Side-chain changes in a nanobody against a DUF4911 domain-containing protein

Target sequence: MKDKPQTIKATIASGFLDQYIEMLVPALKRKFDVKPGIEGSIFMESGGTDEMLIRFLSNDETAQDIFDFINSKWQFESEPQLIS

Starting nanobody (VHH) sequence: DVQLVESGGGLVQAGGSLRLSCAASGFTLSDYVLYWGRQAPGKGREWVSGINLGGEYTAYASSVKGRFTISRDNAKNTLYLQMNNLKPEDTALYYCAKHQRVNGKSRVYWGQGTQVTVSS

In silico complex, binder last:
Amino acid sequence: MKDKPQTIKATIASGFLDQYIEMLVPALKRKFDVKPGIEGSIFMESGGTDEMLIRFLSNDETAQDIFDFINSKWQFESEPQLIS
Amino acid sequence: DVQLVESGGGLVQAGGSLRLSCAASGFTLSDYVLYWGRQAPGKGREWVSGINLGGEYTAYASSVKGRFTISRDNAKNTLYLQMNNLKPEDTALYYCAKHQRVNGKSRVYWGQGTQVTVSS
């Protein structure tokens, strides 16, 4: 199976992006041996939530496993989405 | 009613240790990512540590990494912060926190705080 760029989009409470990054990057490296990039979007007008994009290289099966892991072990403001 | 009540603060000499507790009532802690924050005199509130739902994954501010340990006991509905090798700059009011959705918006809920004072 061939690795490709994968994206998980998640919504978190505003002000917690750095804490989520600090927890998620080592967790994904340790459990799945991926090197994720995690970015936040600034919602200057919306307030209350931030969008987080989690990007990594993997095959689709591993990406689904990562999605299930993240979705089961962290709290999100809406259900995360796996976007290939 | 949702309540977070911090305890375990006090006066301690530099190099000493304290263990803070955060007891939850009115909700189940295991459903929430949890945090410790602190506010020193004349400064804004800063994040200290965070922990995921099961307690397996943690985050720390660089100023406390290696000295502080966050943990949770979901069966006791309690969050902890073990603080070792305390320094005068750790003097602050310490708060536990969670977020919750109110009318479709997320808000941070903070406890009242427990004072930690580190003397030289």

The site on the target, a DUF4911 domain-containing protein, is built mostly from helices and loops. The helices supply Gln19, Tyr20, Glu22, Met23, Ala27, Phe69 and Lys73, and the loops supply Phe16, Trp74, Gln75 and Glu77. The nanobody meets this surface with its binding loops (CDR1, CDR2 and CDR3) and part of its framework.

All structures and effects on binding are computed, and none has been tested by experiment. Residues are numbered sequentially along each chain, not by an antibody scheme. Each variant is made from, and compared with, the baseline, meaning the best design up to that point.

1. What happens when Asn52 in CDR2 changes to Leu? Result: The variant ranks far worse, and Asn52 stays. Asparagine lies against the target's Trp74 and hydrogen-bonds to the backbone of its Lys73. Leucine is similar in size, but its side chain cannot make that bond. This may explain the drop, though the variant has no reliable modeled pose to check.

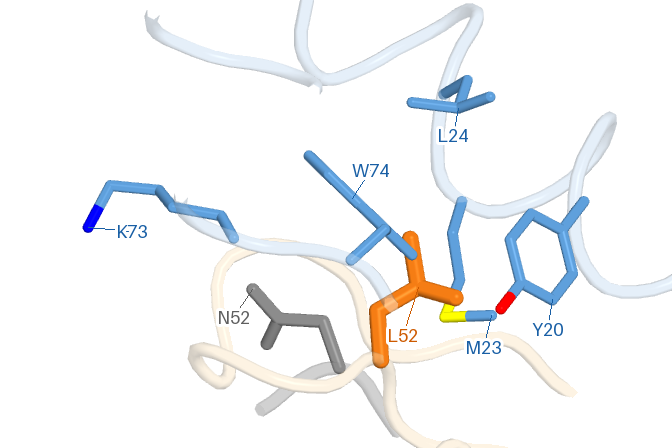
Asn52 (gray) to Leu (orange), with the variant laid onto the baseline pose and target residues, including Lys73 and Trp74, in blue. These views use one predicted model apiece and draw its polar contacts as dashes; the description keeps to bonds found in a majority of the models.

2. How does the design respond to changing Tyr57 in CDR2 to Ala? Result: It ranks about the same, so Tyr57 is kept. The ring rests on target residues Ala27, Phe69 and Trp74, while alanine touches Met23 and Trp74. The binder loses the Asn52 hydrogen bond and the salt bridge from Lys65 to target Glu22. Perhaps in compensation, its Glu56 gains a backbone hydrogen bond to target Arg30 and packing against target Phe69 and Lys73.

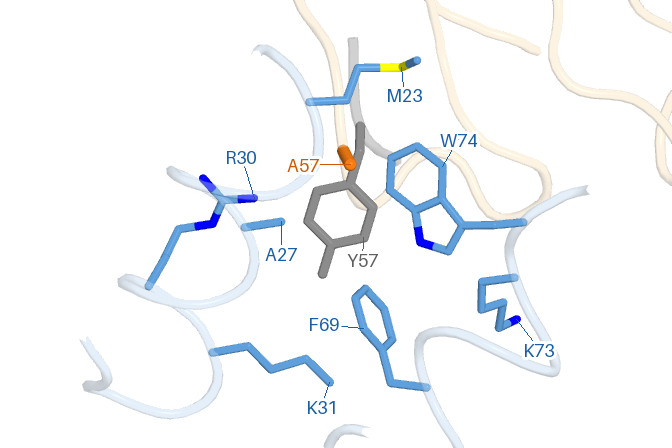
Tyr57 to Ala, shown with target Met23, Ala27, Phe69 and Trp74.

3. What if the binder's Tyr57 changes to Phe instead? Result: This variant is far inferior by the score and is dropped. Phenylalanine keeps the ring and lacks only the hydroxyl, yet the nanobody can no longer be placed with confidence. Alanine also lacks that hydroxyl and is tolerated, so the contacts leave this result unexplained.

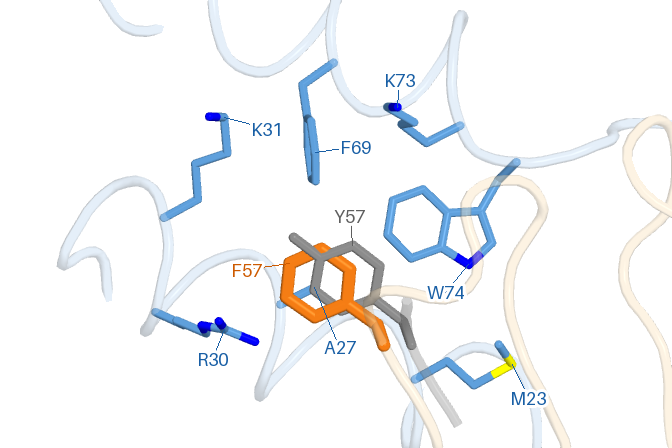
Tyr57 to Phe, among target Ala27, Arg30, Phe69 and Trp74.

4. In CDR1, what is the effect of Tyr32 to Ser? Result: The design ranks far worse, and tyrosine remains. Tyr32 only grazes target Gln75, which seems too little to account for the loss, and the serine variant's position on the target is uncertain. The ring may help support the shape of the nanobody's own loops.

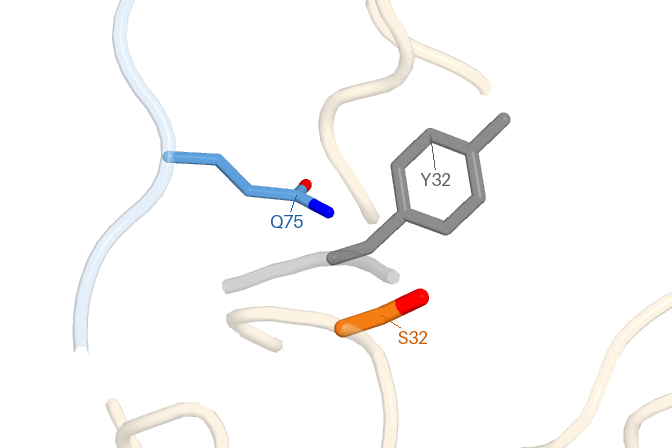
Tyr32 to Ser, beside target Gln75.

5. How does Thr58 to Arg, in CDR2, compare with the baseline? Result: It ranks worse and is set aside. Threonine makes only glancing contact with target Glu22 and Met23. Arginine could in principle pair with that glutamate, but no dependable pose emerges to show it. The long side chain may be hard to accommodate here.

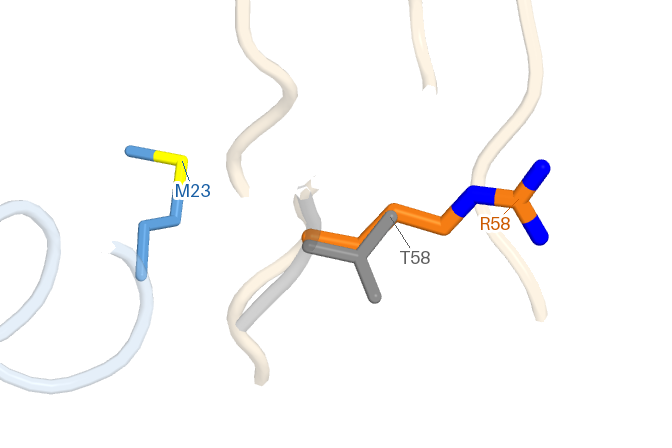
Thr58 to Arg, near target Met23.

6. What follows from changing Val33 in CDR1 to Ile? Result: By the score, the variant is much inferior, so valine stays. Val33 nestles against target Tyr20, Trp74 and Gln75, and its backbone hydrogen-bonds to Gln75. Isoleucine adds just one carbon, yet the predicted complex becomes unreliable, suggesting that valine already fills the available space.

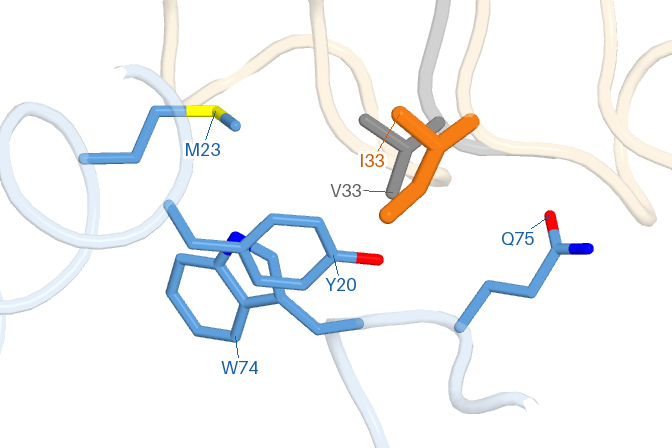
Val33 to Ile, with target Tyr20, Met23, Trp74 and Gln75.

7. Back in CDR2, how does Tyr57 to Asp fare? Result: It ranks worse, leaving the baseline as it is. The modeling does not settle where aspartate sits. Tyrosine faces the nonpolar target residues Ala27, Phe69 and Trp74, where a carboxylate would probably pay a price for shedding water that alanine avoids.

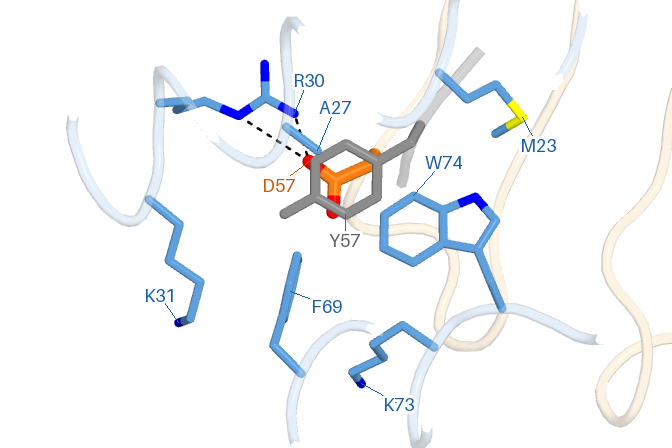
Tyr57 to Asp, near target Ala27, Phe69 and Trp74.

8. What does Ser106 to His do in CDR3? Result: The variant is inferior by the score, and Ser106 is retained. Serine sits against target Ala13 and Glu77 and hydrogen-bonds to the glutamate. A bulkier imidazole ring may be unable to match that geometry, although without a trustworthy pose its contacts are unknown.

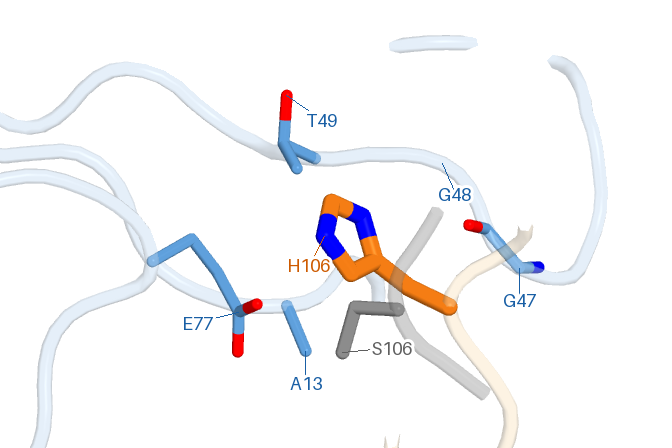
Ser106 to His, with target Ala13, Gly47, Thr49 and Glu77.

9. Where does changing the binder's Tyr57 to Glu leave the design? Result: It ranks far worse, and tyrosine again stays. No convincing bound arrangement is predicted. As with aspartate, a negative charge may suit the patch around target Phe69 and Trp74 poorly. Charge cannot explain every loss at this position, however, since neutral phenylalanine also ranks far worse.

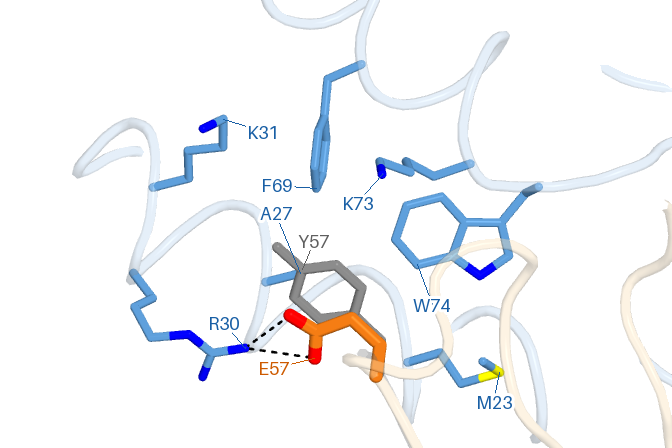
Tyr57 to Glu, among target Ala27, Lys31, Phe69 and Trp74.

10. What is the outcome of Val33 to Phe in CDR1? Result: The variant is far inferior by the score and is not kept. An aromatic ring might seem a natural partner for target Tyr20 and Trp74, but the nanobody's placement becomes uncertain. Together with the isoleucine result, this points to a size limit where valine sits.

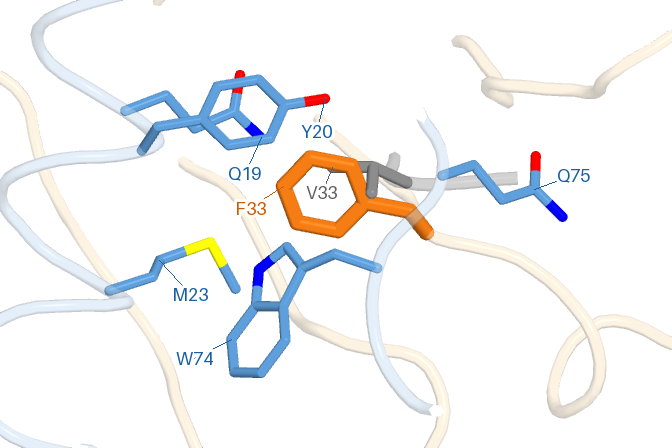
Val33 to Phe, shown with target Gln19, Tyr20, Trp74 and Gln75.

11. How does the ranking respond to Gly50 to Asn in CDR2? Result: The design ranks worse, so the change is discarded. Glycine, with no side chain, just brushes target Gln19 and Met23. The variant yields no well-defined pose, and a plausible reading is that an amide is too large or too polar for the gap beside this helix.

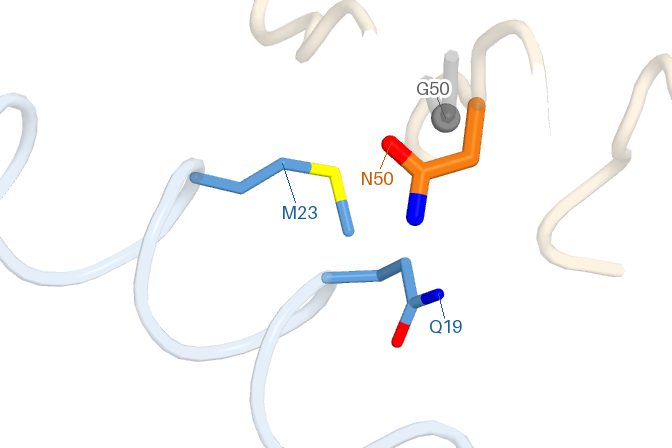
Gly50 to Asn, facing target Gln19 and Met23.

12. What happens when Gly54 in CDR2 changes to Asp? Result: The variant ranks better and becomes the baseline. Glycine has no consistent contact with the target, whereas aspartate forms a salt bridge with target Lys73. The binder's Glu56 gives up its own bridge to that lysine, so the gain may come from presenting the negative charge at a better position.

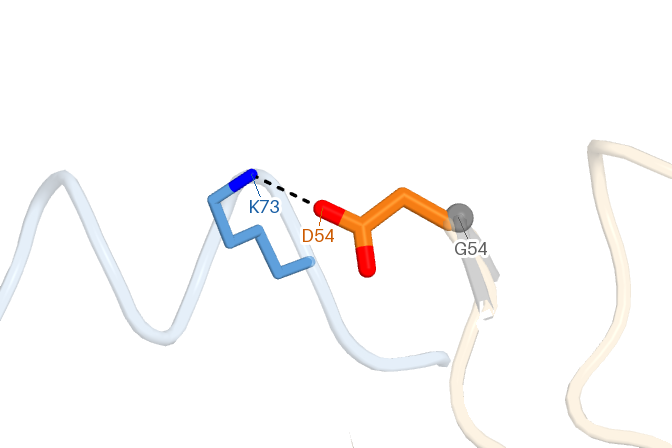
Gly54 to Asp, beside target Lys73.

13. With Asp54 in place, what does His99 to Ile do in CDR3? Result: It is far superior by the score, and Ile99 is carried forward. In the baseline, histidine contacts target Ala13, Phe16 and Gln75 and hydrogen-bonds to Glu77. Isoleucine keeps the packing on Ala13 and Phe16 and a backbone hydrogen bond to Gln75, but loses the Gln75 packing and the Glu77 bond. Its particular nonpolar shape probably fits beside Ala13 and Phe16 well enough to outweigh those losses.

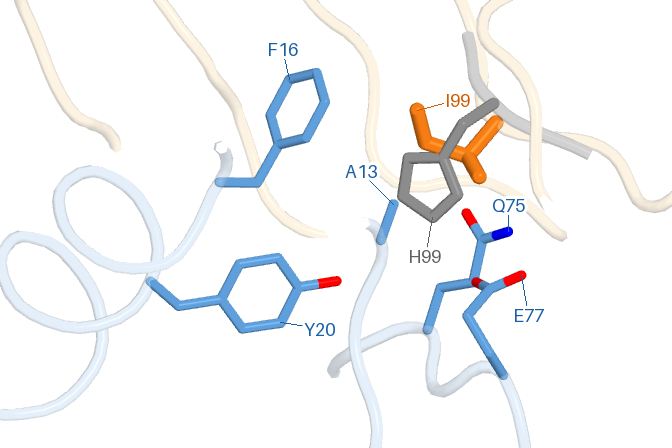
His99 to Ile, with target Ala13, Phe16, Gln75 and Glu77.

14. At the same binder position, how does Ile99 to Leu compare? Result: Leucine ranks far worse, so isoleucine stays. Both touch target Ala13 and Phe16 and make the backbone bond to Gln75. Farther along CDR3, however, Lys105 loses its packing against target Gly47, and Ser106 loses its backbone-to-backbone hydrogen bond with that glycine. Isoleucine branches closer to the main chain, which may hold the loop in a shape that reaches Gly47.

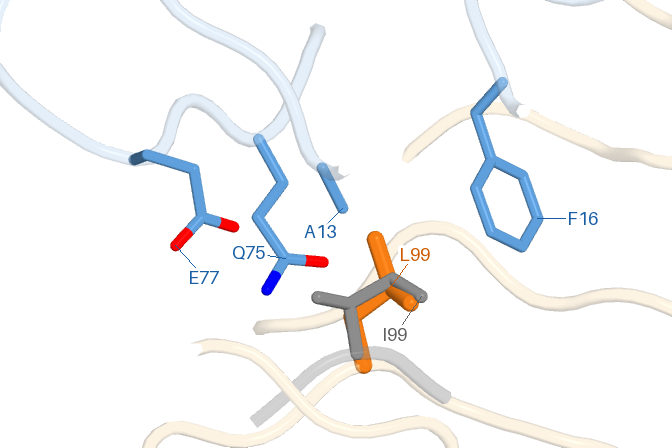
Ile99 to Leu, near target Ala13, Phe16, Gln75 and Glu77.

15. What is the effect of Gly50 to Ala in CDR2? Result: The design ranks better, and Ala50 joins Asp54 and Ile99 in the baseline. Glycine scarcely reaches target Met23, while alanine packs against both Gln19 and Met23, although the binder's Tyr35 loses its contact with Gln19. A methyl group appears to fill a small gap that did not suit asparagine in the earlier baseline.

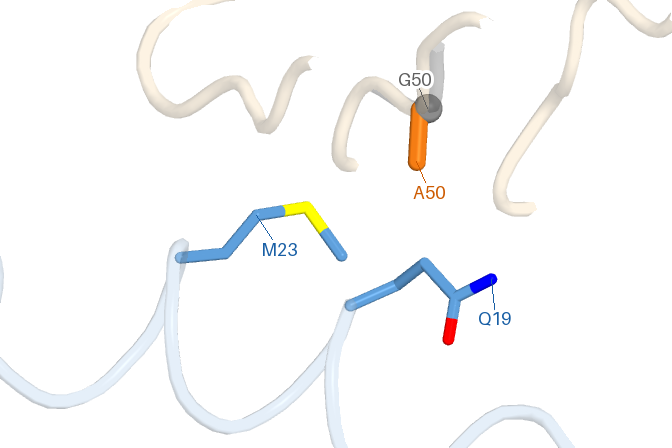
Gly50 to Ala, facing target Gln19 and Met23.

16. In CDR3, how does Gly104 to Lys fare? Result: The ranking is essentially unchanged, and glycine is kept. Either residue only skims target Gly47. The lysine side chain probably points into solvent, where its length and charge would matter little.

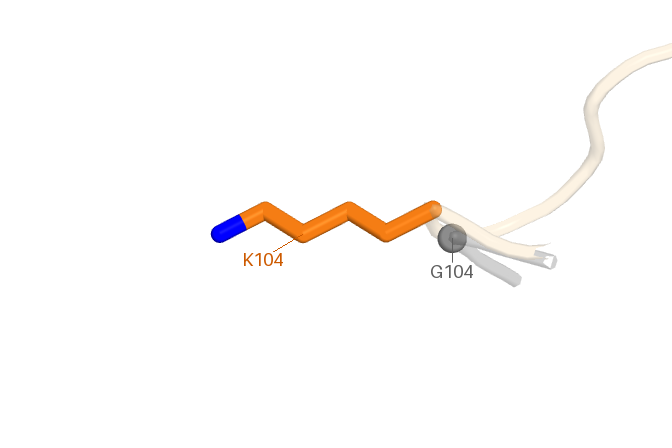
Gly104 to Lys, with no target residue close enough to be drawn.

17. What comes of changing Ala59 in CDR2 to Ser? Result: The variant is about level with the baseline, which keeps alanine. Serine preserves the packing against target Gln19 and Glu22 and adds a hydrogen bond to Glu22. Meanwhile, the backbone of the binder's Tyr60 loses its bond to the same glutamate, so the gain and loss may cancel.

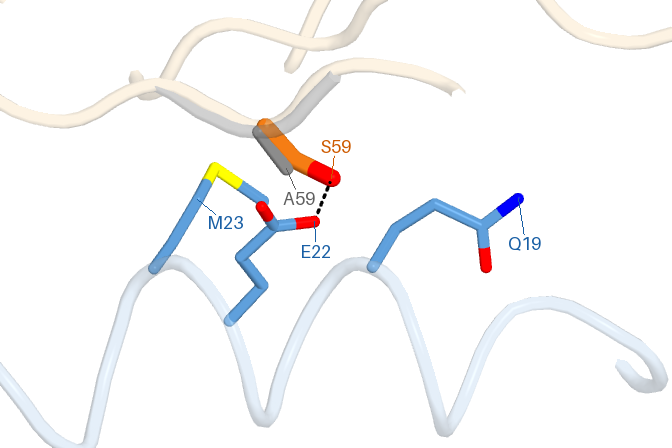
Ala59 to Ser, with target Gln19, Glu22 and Met23.

18. How does the design respond to Tyr35 to Leu in CDR1? Result: It is far inferior by the score, and Tyr35 remains. Leucine still touches target Phe16, but elsewhere the binder's Ala59 loses contact with target Gln19, and its Ser106 trades packing on target Glu77 for Ala13. These shifts suggest that the larger, flat ring helps set how the whole nanobody sits.

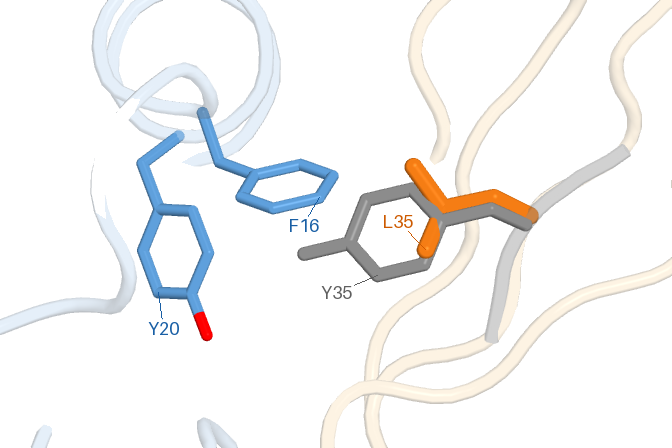
Tyr35 to Leu, beside target Phe16 and Tyr20.

The best design overall is variant 15, which combines Gly50 to Ala, Gly54 to Asp and His99 to Ile. It ranks far better than the starting nanobody, and its interface is predicted with confidence.

Final sequence: DVQLVESGGGLVQAGGSLRLSCAASGFTLSDYVLYWGRQAPGKGREWVSAINLDGEYTAYASSVKGRFTISRDNAKNTLYLQMNNLKPEDTALYYCAKIQRVNGKSRVYWGQGTQVTVSS

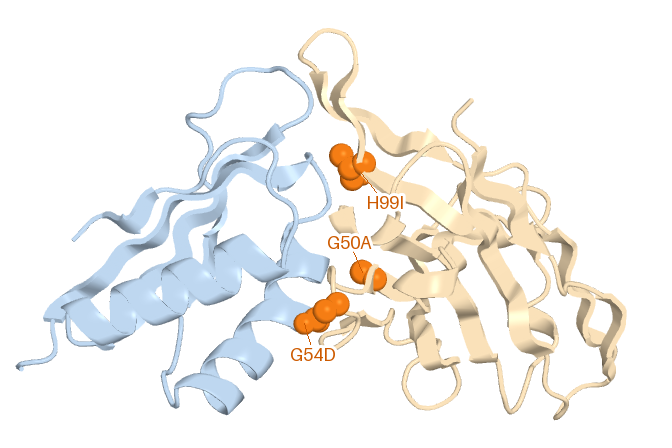
The whole final complex, with the target in pale blue, the binder in pale orange and the side chains of Ala50, Asp54 and Ile99 as orange spheres.

Around target Phe16, the predictions favor nonpolar side chains of a specific shape. The binder's Tyr35, Ile99 and Val108 gather on that ring, and leucine is a poor substitute at either 35 or 99. Nearby, CDR3 reaches target Gly47 through Lys105 and Ser106, and the small serine, which also hydrogen-bonds to target Glu77, is preferred to histidine.

Along target Lys73, Trp74 and Gln75, the predictions favor close packing with well-placed polar groups. The binder supplies a compact Val33, hydrogen bonds to the target backbone from Asn52 and the main chain of Leu53, and an acidic Asp54 for the lysine. Against target Gln19, Glu22 and Met23, small binder residues do well: alanine at 50, and alanine or serine at 59. The binder's Lys65 and Tyr60 backbone engage that glutamate, while Tyr57 covers the adjoining nonpolar patch, where only alanine ranks comparably among the replacements tried.

For predicted binding, the changes to avoid in the nanobody are extra bulk at 33, asparagine at 50, leucine at 52, phenylalanine or an acidic residue at 57, and arginine at 58. Replacing Tyr32 with serine is also strongly disfavored, even though that tyrosine has little direct contact with the target.